# Side-chain swaps in a minibinder against a peptidase M15A domain

An exposed strand edge poses a double chemical problem: its backbone needs well-aligned hydrogen-bond partners, while the side chains around it need cover that suits their shape and charge. The site on this target, a peptidase M15A C-terminal domain-containing protein, sets such a strand among hydrophobic, charged and cysteine-bearing segments. All structures and outcomes here are computed predictions, plausible but not verified by measurement.

Target sequence: MLLRDTANFKIVKFACQHCGALKLDLALLMLAQALREHFGEPLKVESGYRCPVHNKAVGGAENSRHLHGDAVDLHLLNKDRGNFQKLQKLYDTALALNPNGGVGLYDWGVHVDTRGEKARWDYRSDKYKEVMGKMDV

Starting binder, 81 residues: MIKTLKLFFEVKDKNGNVIQKVIVELPVPEDEIKNIDLDNLTKIVRDMKKLIEKKYKSKGAKKAVFKYAKTEEGTIYRVPN

Co-folded model of the target and the binder:
């Protein structure tokens, strides 16, 4: 079946912000939709596919999964910036839904990808790590 | 097996010159490649045209034109622009 929009995501939102080209894996789109549903609140697609020019311009790794169309950066909405509890919920949801792919944690939200092997990182600023660790205790 | 369907777009300025080429790659099951849902393809084409036209407007774009979609085996699909 040809790829189509989900209830919460239009496939065109995953196009490269620089050039408008698109690669999009079906498993990634389904993961994004599942994450949105289980998180229960709107999320912004900040970055899906990145063409090589855009990936370099934003400091992406040479082997970034965004270059292959199987990664997306999902941002909390502006009204949710600084809401550490929502960020923790988003991350926990991504971990539960994507055990066999990449999950990266940032101040703004999460990176998820369907690379087919577990990868985890935490690139939050020190401020976020201090507060959210305290709240987990 | 999953095959790639490539959609080819050209961005034209007011003089009809092609100023950019844009490719969209979509996954399609191999057993469905000869029976592509043309209504869905048409919707994707229309949505991508709007996105591409907006993205290149500041660079002199007048319109984005969908040329065709092509399978890995060389089969061509066309839909209304």
């Amino acid at each position: 079946m040809l790829l189509r929009d989900t209830a919460n995501f239009k496939i065109v939102k995953f196009a490269c912000q620089h050039c408008g080209a698109l690669k999009l894996d079906l498993a990634l789109l389904m993961l994004a939709q599942a994450l949105r549903e289980h998180f229960g609140e709107p999320l912004k697609v900040e970055s899906g596919y990145r063409c090589p020019v855009h990936n370099k311009a934003v400091g992406g790794a040479e082997n970034s999964r965004h270059l292959h169309g199987d990664a997306v950066d999902l941002h909390l909405l502006n009204k949710d910036r600084g809401n550490f509890q929502k960020l923790q919920k988003l991350y926990d949801t991504a971990l539960a839904l994507n055990p066999n792919g990449g999950v990266g944690l940032y101040d703004w939200g999460v990176h998820v990808d369907t690379r087919g092997e577990k990868a985890r990182w935490d690139y939050r600023s020190d401020k976020y790590k201090e507060v959210m660790g305290k709240m987990d205790v | 097996m999953i095959k790639t369907l490539k959609l080819f777009f050209e961005v034209k300025d007011k003089n009809g010159n092609v100023i950019q080429k844009v490719i969209v790659e979509l996954p399609v099951p191999e057993d469905e490649i000869k029976n592509i849902d043309l209504d869905n393809l048409t919707k994707i084409v229309r949505d991508m045209k709007k996105l591409i036209e907006k993205k290149y407007k500041s660079k002199g774009a007048k319109k984005a034109v969908f040329k065709y979609a092509k399978t890995e085996e060389g089969t061509i699909y066309r839909v209304p622009n």

The binder's second strand pairs with the backbone of target Leu22. Its first helix meets the target's N-terminus, and its second helix runs past target Ile11 and Val12 to the loop around target Cys19. Each variant is built on the running best and compared with it. Swaps always refer to binder residues.

## The paired strand and flanking helices

In Val24Ala/Ile52Tyr, the original valine rests on target Leu22 and the isoleucine only grazes target Gly20. According to the prediction, the pair makes the binder better at holding the target, and it becomes the running best. Ala24 still touches target Leu22, while Tyr52 lies against target Gly20 and hydrogen-bonds to its backbone. Glycine leaves its backbone accessible, which plausibly suits tyrosine, although a new salt bridge from binder Asp47 to target Lys10 may also contribute.

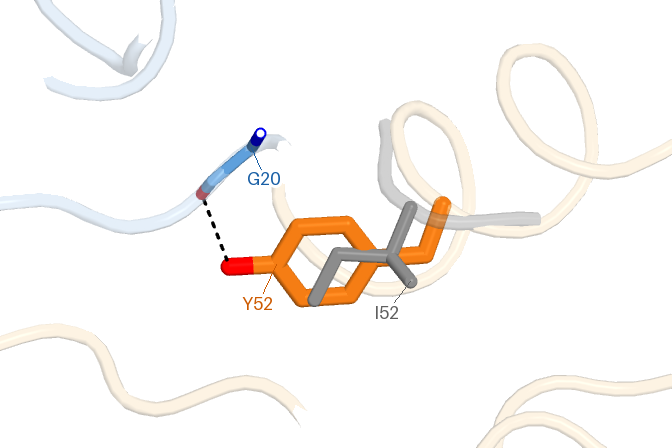
Ile52Tyr beside target Gly20, with the old side chain gray, the new one orange and target residues blue. Here and below, any dashes link polar atoms that lie close in one sampled model; the text counts only contacts that most of the models share.

Leu26Ala/Asp47Asn replaces a leucine touching target Leu3 and an aspartate that pairs with target Lys10, touches target Val12 and sits near the like-charged target Asp5. The binder ends up with much weaker predicted binding, and the variant is dropped. Ala26 hardly reaches target Leu3, and Asn47 loses the salt bridge. Either loss could be responsible.

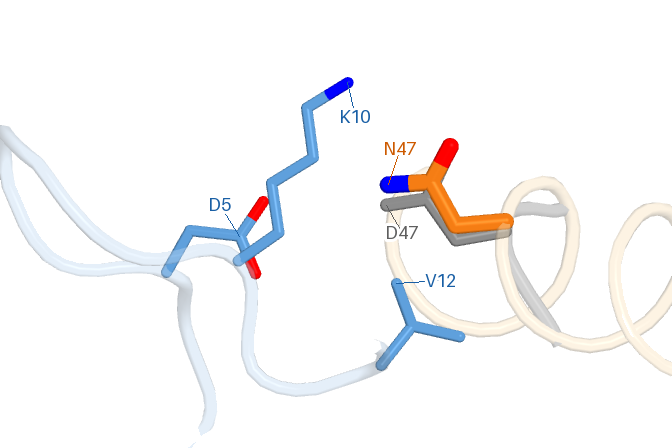
Asp47Asn with target Asp5, Lys10 and Val12.

Glu32Val/Tyr52His alters the glutamate bonded to the backbone of target Met1 and Leu2, and the tyrosine at target Gly20. Carrying both, the binder is expected to attach about as firmly, so the running best stands. His52 preserves the hydrogen bond to target Gly20, whereas Val32 only brushes target Met1 and Leu3. The glutamate's bonds therefore seem dispensable here.

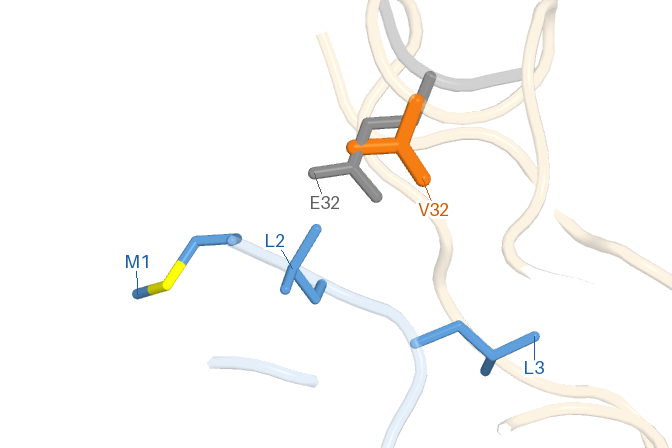
Glu32Val with target Met1, Leu2 and Leu3.

Pro29Met/Leu51Ser exchanges a proline in faint contact with target Met1 and Leu26, and a leucine resting on target Val12. Computed binding is weaker, and neither swap is kept. Met29 makes little contact, and Ser51 scarcely reaches target Val12. A small polar group probably covers that valine poorly, though losing the proline's rigidity could also matter.

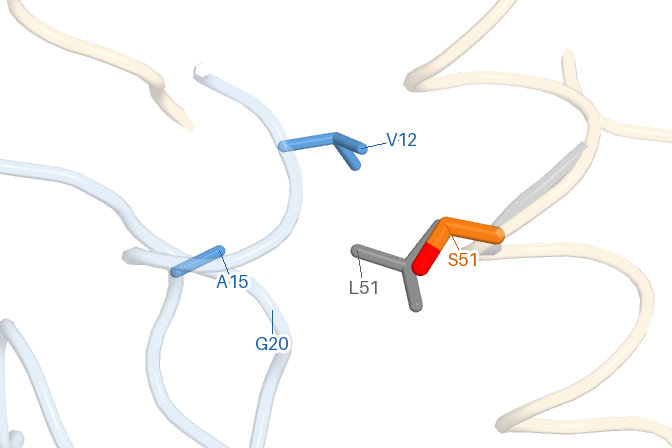
Leu51Ser with target Val12, Ala15 and Gly20.

## The second helix and the cysteine loop

Leu51Phe/Lys55Arg changes the same leucine and a lysine that lies along target His18, Cys19 and Gly20, bonding to the backbone of target Gln17. The prediction makes this binder far worse at holding the target, and it is discarded. Phe51 extends to target Ala15 and Gly20. Arg55 adds a backbone bond to target His18 but leaves target Cys19 and Gly20. The larger groups may fit the loop poorly despite their new contacts.

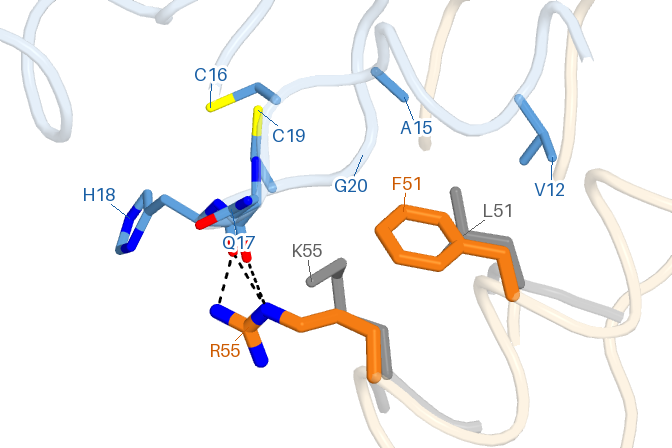
Lys55Arg and Leu51Phe with target Val12, Ala15 and the stretch from Cys16 to Gly20.

Asp37Leu/Lys55Arg combines that lysine swap with replacement of a loop aspartate that just grazes target Leu2. Modelled binding ends up much worse, so the running best is unchanged. Leu37 settles against target Leu2, but Arg55 retains only the bond to target Gln17, and binder Glu32 loses its backbone bonds. Arginine is the common suspect in both variants, although never tested alone.

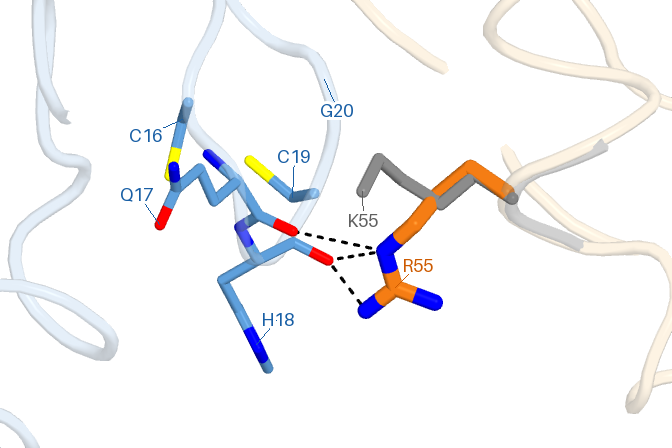
Lys55Arg with the target stretch from Cys16 to Gly20.

Ile44Asn/Tyr56Trp replaces an isoleucine against target Ile11 and a tyrosine that touches target Cys19 and bonds to its backbone. This binder is predicted to attach far less firmly and is set aside. Asn44 trades hydrophobic contact for a backbone bond to target Leu3, Trp56 loses the tyrosine's bond, and the salt bridge to target Lys10 disappears. Uncovering target Ile11 and removing the hydroxyl are both plausible costs.

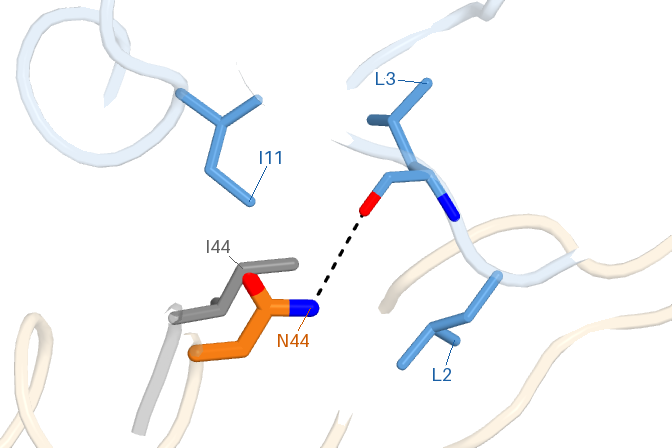
Ile44Asn with target Leu2, Leu3 and Ile11.

## The strand and the target's N-terminus

Leu26His/Asp37Glu changes the leucine on target Leu3 and the aspartate near target Leu2. The computed result is much weaker binding, and the pair is rejected. His26 only skims target Leu3, Ile11 and Leu22, Glu37 finds no lasting partner, and the bridge to target Lys10 is lost. A polar ring probably suits these aliphatic surroundings poorly.

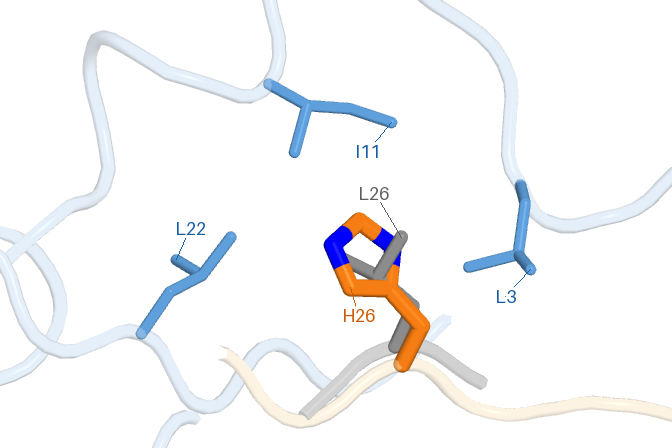
Leu26His with target Leu3, Ile11 and Leu22.

Glu25Asp/Leu26Asn alters that leucine and its neighbor, which pairs with the backbone of target Leu22 and touches target Lys23. According to the prediction, the binder becomes far worse at holding the target, and the variant is dropped. Both new residues keep the old contacts, so contacts do not explain the result. Aspartate and asparagine are poor strand formers, and position 26 may need hydrophobic bulk.

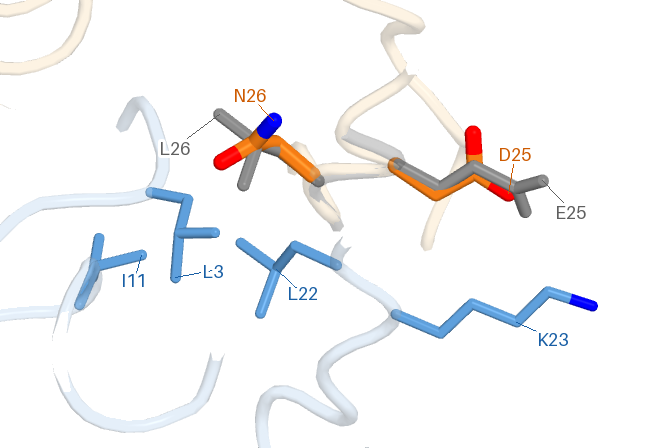
Glu25Asp and Leu26Asn with target Leu3, Ile11, Leu22 and Lys23.

Glu32Ile/Met48Arg replaces the glutamate at target Met1 and Leu2 and a methionine against target Val12 and Leu22. Predicted binding ends up far worse, and neither swap is kept. The binder cannot be placed reliably, so its new contacts are unknown. Since valine was tolerated at position 32, a charge in the hydrophobic patch at position 48 is the likelier cause.

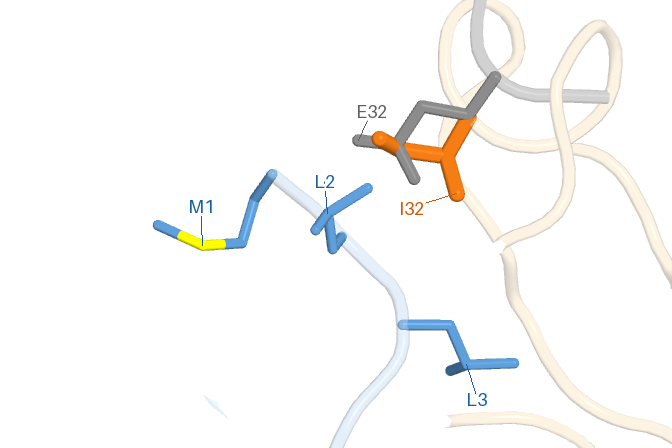
Glu32Ile with target Met1, Leu2 and Leu3, the variant laid onto the earlier design's pose.

## Around target Leu22 and Val12

Ile23Leu/Ala24Val changes a residue paired with the backbone of target Leu22 and restores valine in place of the alanine touching that leucine. With these swaps the binder is expected to attach more firmly, and it becomes the running best. Both positions keep their contacts, which leaves the gain unexplained. Valine's preference for strands and its greater bulk may help.

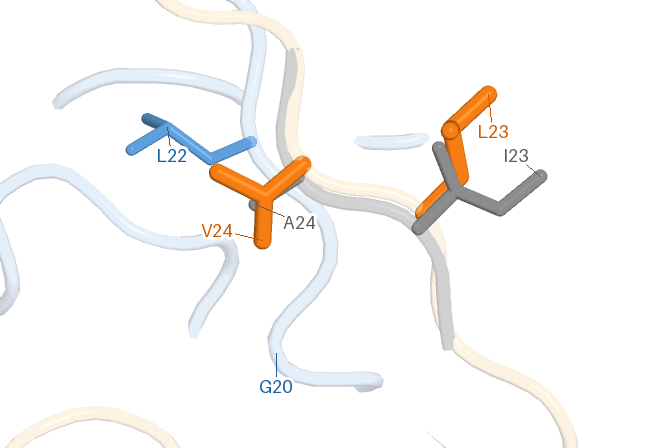
Ile23Leu and Ala24Val with target Gly20 and Leu22.

Val24Trp/Met48Tyr enlarges the residues resting on target Leu22 and Val12, respectively. Computed binding is much weaker, and the variant is discarded. Trp24 spreads across target Val12, Ala21 and Leu22 and bonds to the backbone of target Gly20, but Tyr48 makes only glancing contact and binder Lys55 leaves target Cys19 and Gly20. The rings probably crowd the space between strand and helix.

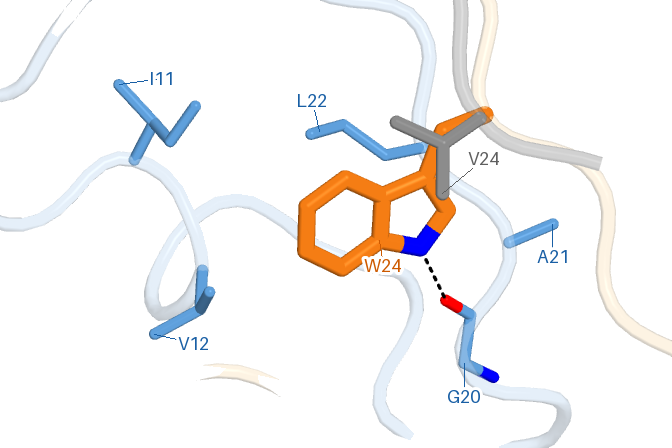
Val24Trp with target Ile11, Val12, Gly20, Ala21 and Leu22.

Leu23Ile/Tyr52Phe alters the residue paired with target Leu22 and the tyrosine bonded to target Gly20. The prediction makes the binder worse at holding the target, so the running best stands. Ile23 keeps the pairing, while Phe52 touches target Gly20 without a hydrogen bond. Histidine kept that bond and was tolerated, suggesting that a donor matters, though reverting position 23 may share the cost.

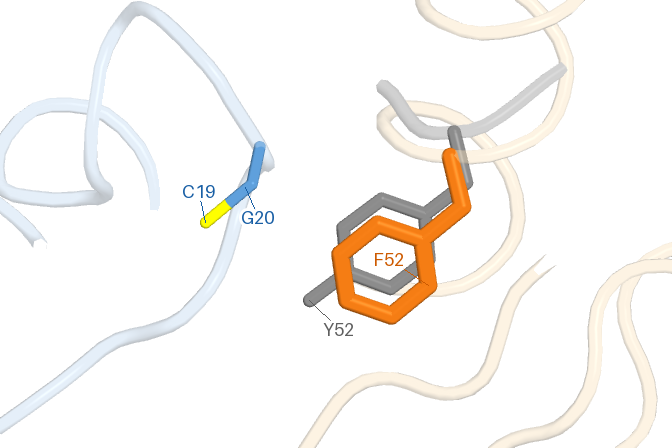
Tyr52Phe with target Cys19 and Gly20.

Glu25Met/Met48Trp replaces the glutamate, now paired with the backbone of target Leu22 and Leu24, and the methionine on target Val12. Modelled binding ends up worse, and the pair is not kept. Met25 loses the bond to target Leu24. Trp48 reaches target Ile11, Val12, Ala15 and Leu22, but binder Asp47 and Leu51 lose touch with target Val12, suggesting that the indole displaces its neighbors.

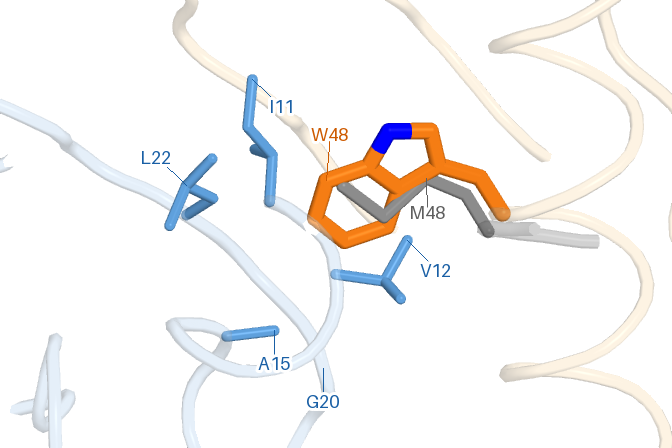
Met48Trp with target Ile11, Val12, Ala15, Gly20 and Leu22.

## The strand's end and the helix face

Pro27Phe/Met48Phe changes a proline touching target Leu24 and Leu26, and the same methionine. The binder is predicted to attach more firmly and becomes the running best. Phe27 lies along target Lys23, Leu24 and Asp25 and makes backbone bonds with target Leu24 and Leu26. Phe48 covers target Ile11, Val12 and Leu22. Proline lacks an amide hydrogen, so replacing it plausibly lets the strand pairing extend.

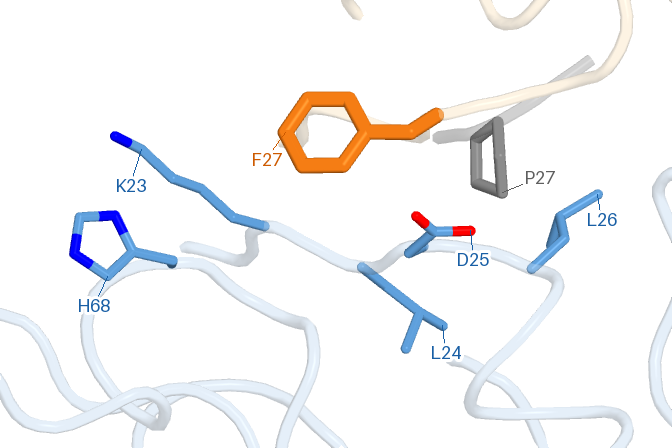
Pro27Phe with target Lys23, Leu24, Asp25, Leu26 and His68.

Phe27Tyr/Lys55Leu modifies that strand phenylalanine and the lysine lying along target Gln17 to Gly20. Computed binding is essentially unaltered, and the running best stays. Tyr27 reproduces the phenylalanine's contacts, while Leu55 touches only target Cys19. The lysine's charge and hydrogen bond thus appear inessential, so any penalty from arginine may reflect its bulky polar head.

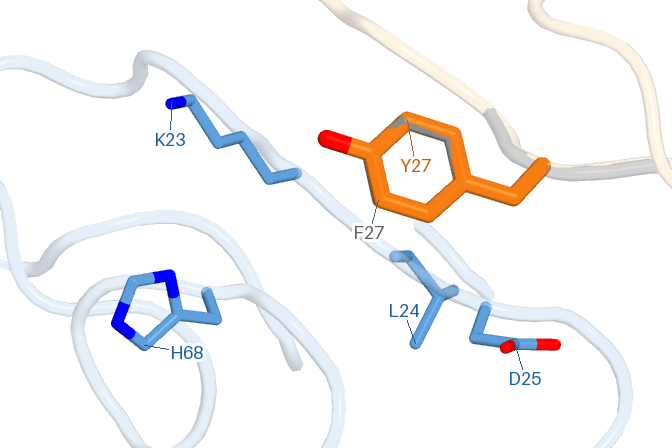
Phe27Tyr with target Lys23, Leu24, Asp25 and His68.

Leu5Val/Phe48Met shortens a leucine that just brushes target Leu3 and reverts the phenylalanine covering target Ile11, Val12 and Leu22. According to the prediction, the binder holds the target no better or worse, and the swaps are not adopted. Val5 makes no lasting contact, and Met48 retains target Ile11 and Val12. This suggests that Pro27Phe supplied most of the earlier gain.

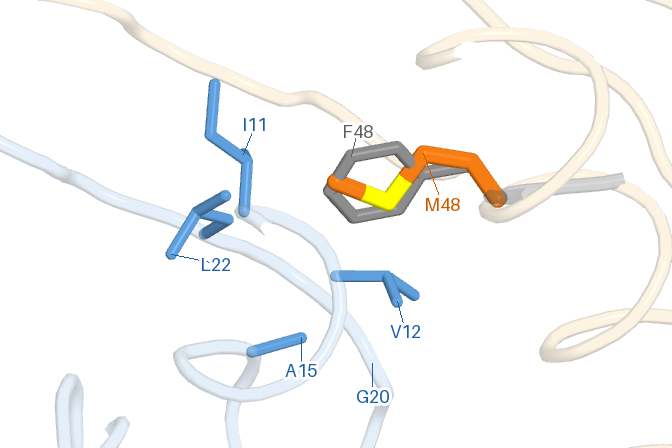
Phe48Met with target Ile11, Val12, Ala15, Gly20 and Leu22.

Leu23Val/Asp47Glu changes the residue paired with target Leu22 and the aspartate between target Asp5 and Lys10. The binder ends up with about the same predicted binding, leaving the running best in place. Val23 keeps the backbone pairing. Glu47 keeps the salt bridge and the contact with target Val12 while avoiding target Asp5. Either acid seems adequate.

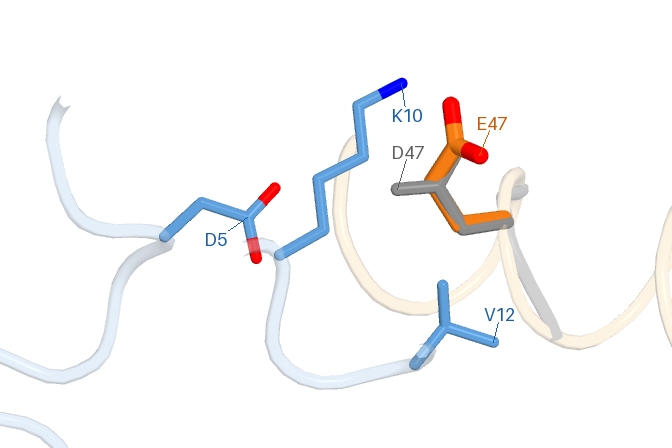
Asp47Glu with target Asp5, Lys10 and Val12.

## The resulting complex

The best design overall carries Ile23Leu/Pro27Phe/Met48Phe/Ile52Tyr. It is predicted to bind far better than the starting binder, with a confidently modelled interface.

Its sequence: MIKTLKLFFEVKDKNGNVIQKVLVELFVPEDEIKNIDLDNLTKIVRDFKKLYEKKYKSKGAKKAVFKYAKTEEGTIYRVPN

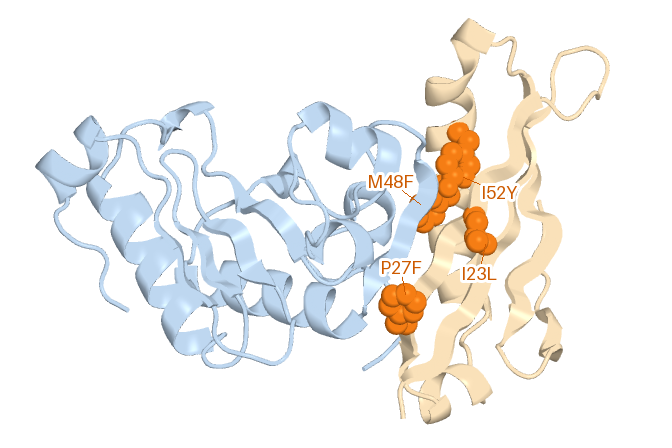
The whole final complex, with the target pale blue, the binder pale orange and side chains that differ from the start as orange spheres.

## What the target wants

Because swaps came in pairs, preferences at single positions remain inferences. The predictions favor a binder strand whose positions 23, 25 and 27 pair with the backbone of target Leu22, Leu24 and Leu26. Phenylalanine or tyrosine suits position 27 better than proline, with leucine or valine at 23, valine at 24, glutamate at 25 and leucine at 26.

On the binder's second helix, they favor moderate hydrophobic bulk over target Ile11 and Val12: isoleucine at 44, phenylalanine or methionine at 48 and leucine at 51. Position 47 suits an acid facing target Lys10. At the cysteine loop, they favor tyrosine or histidine at 52 to bond with target Gly20, lysine or leucine at 55, and tyrosine at 56.

The predictions argue against small or polar residues at binder positions 26, 44 and 51, arginine at 48 or 55, and tryptophan at 24, 48 or 56. Extra contacts from a larger side chain are a poor guide when its neighbors lose theirs.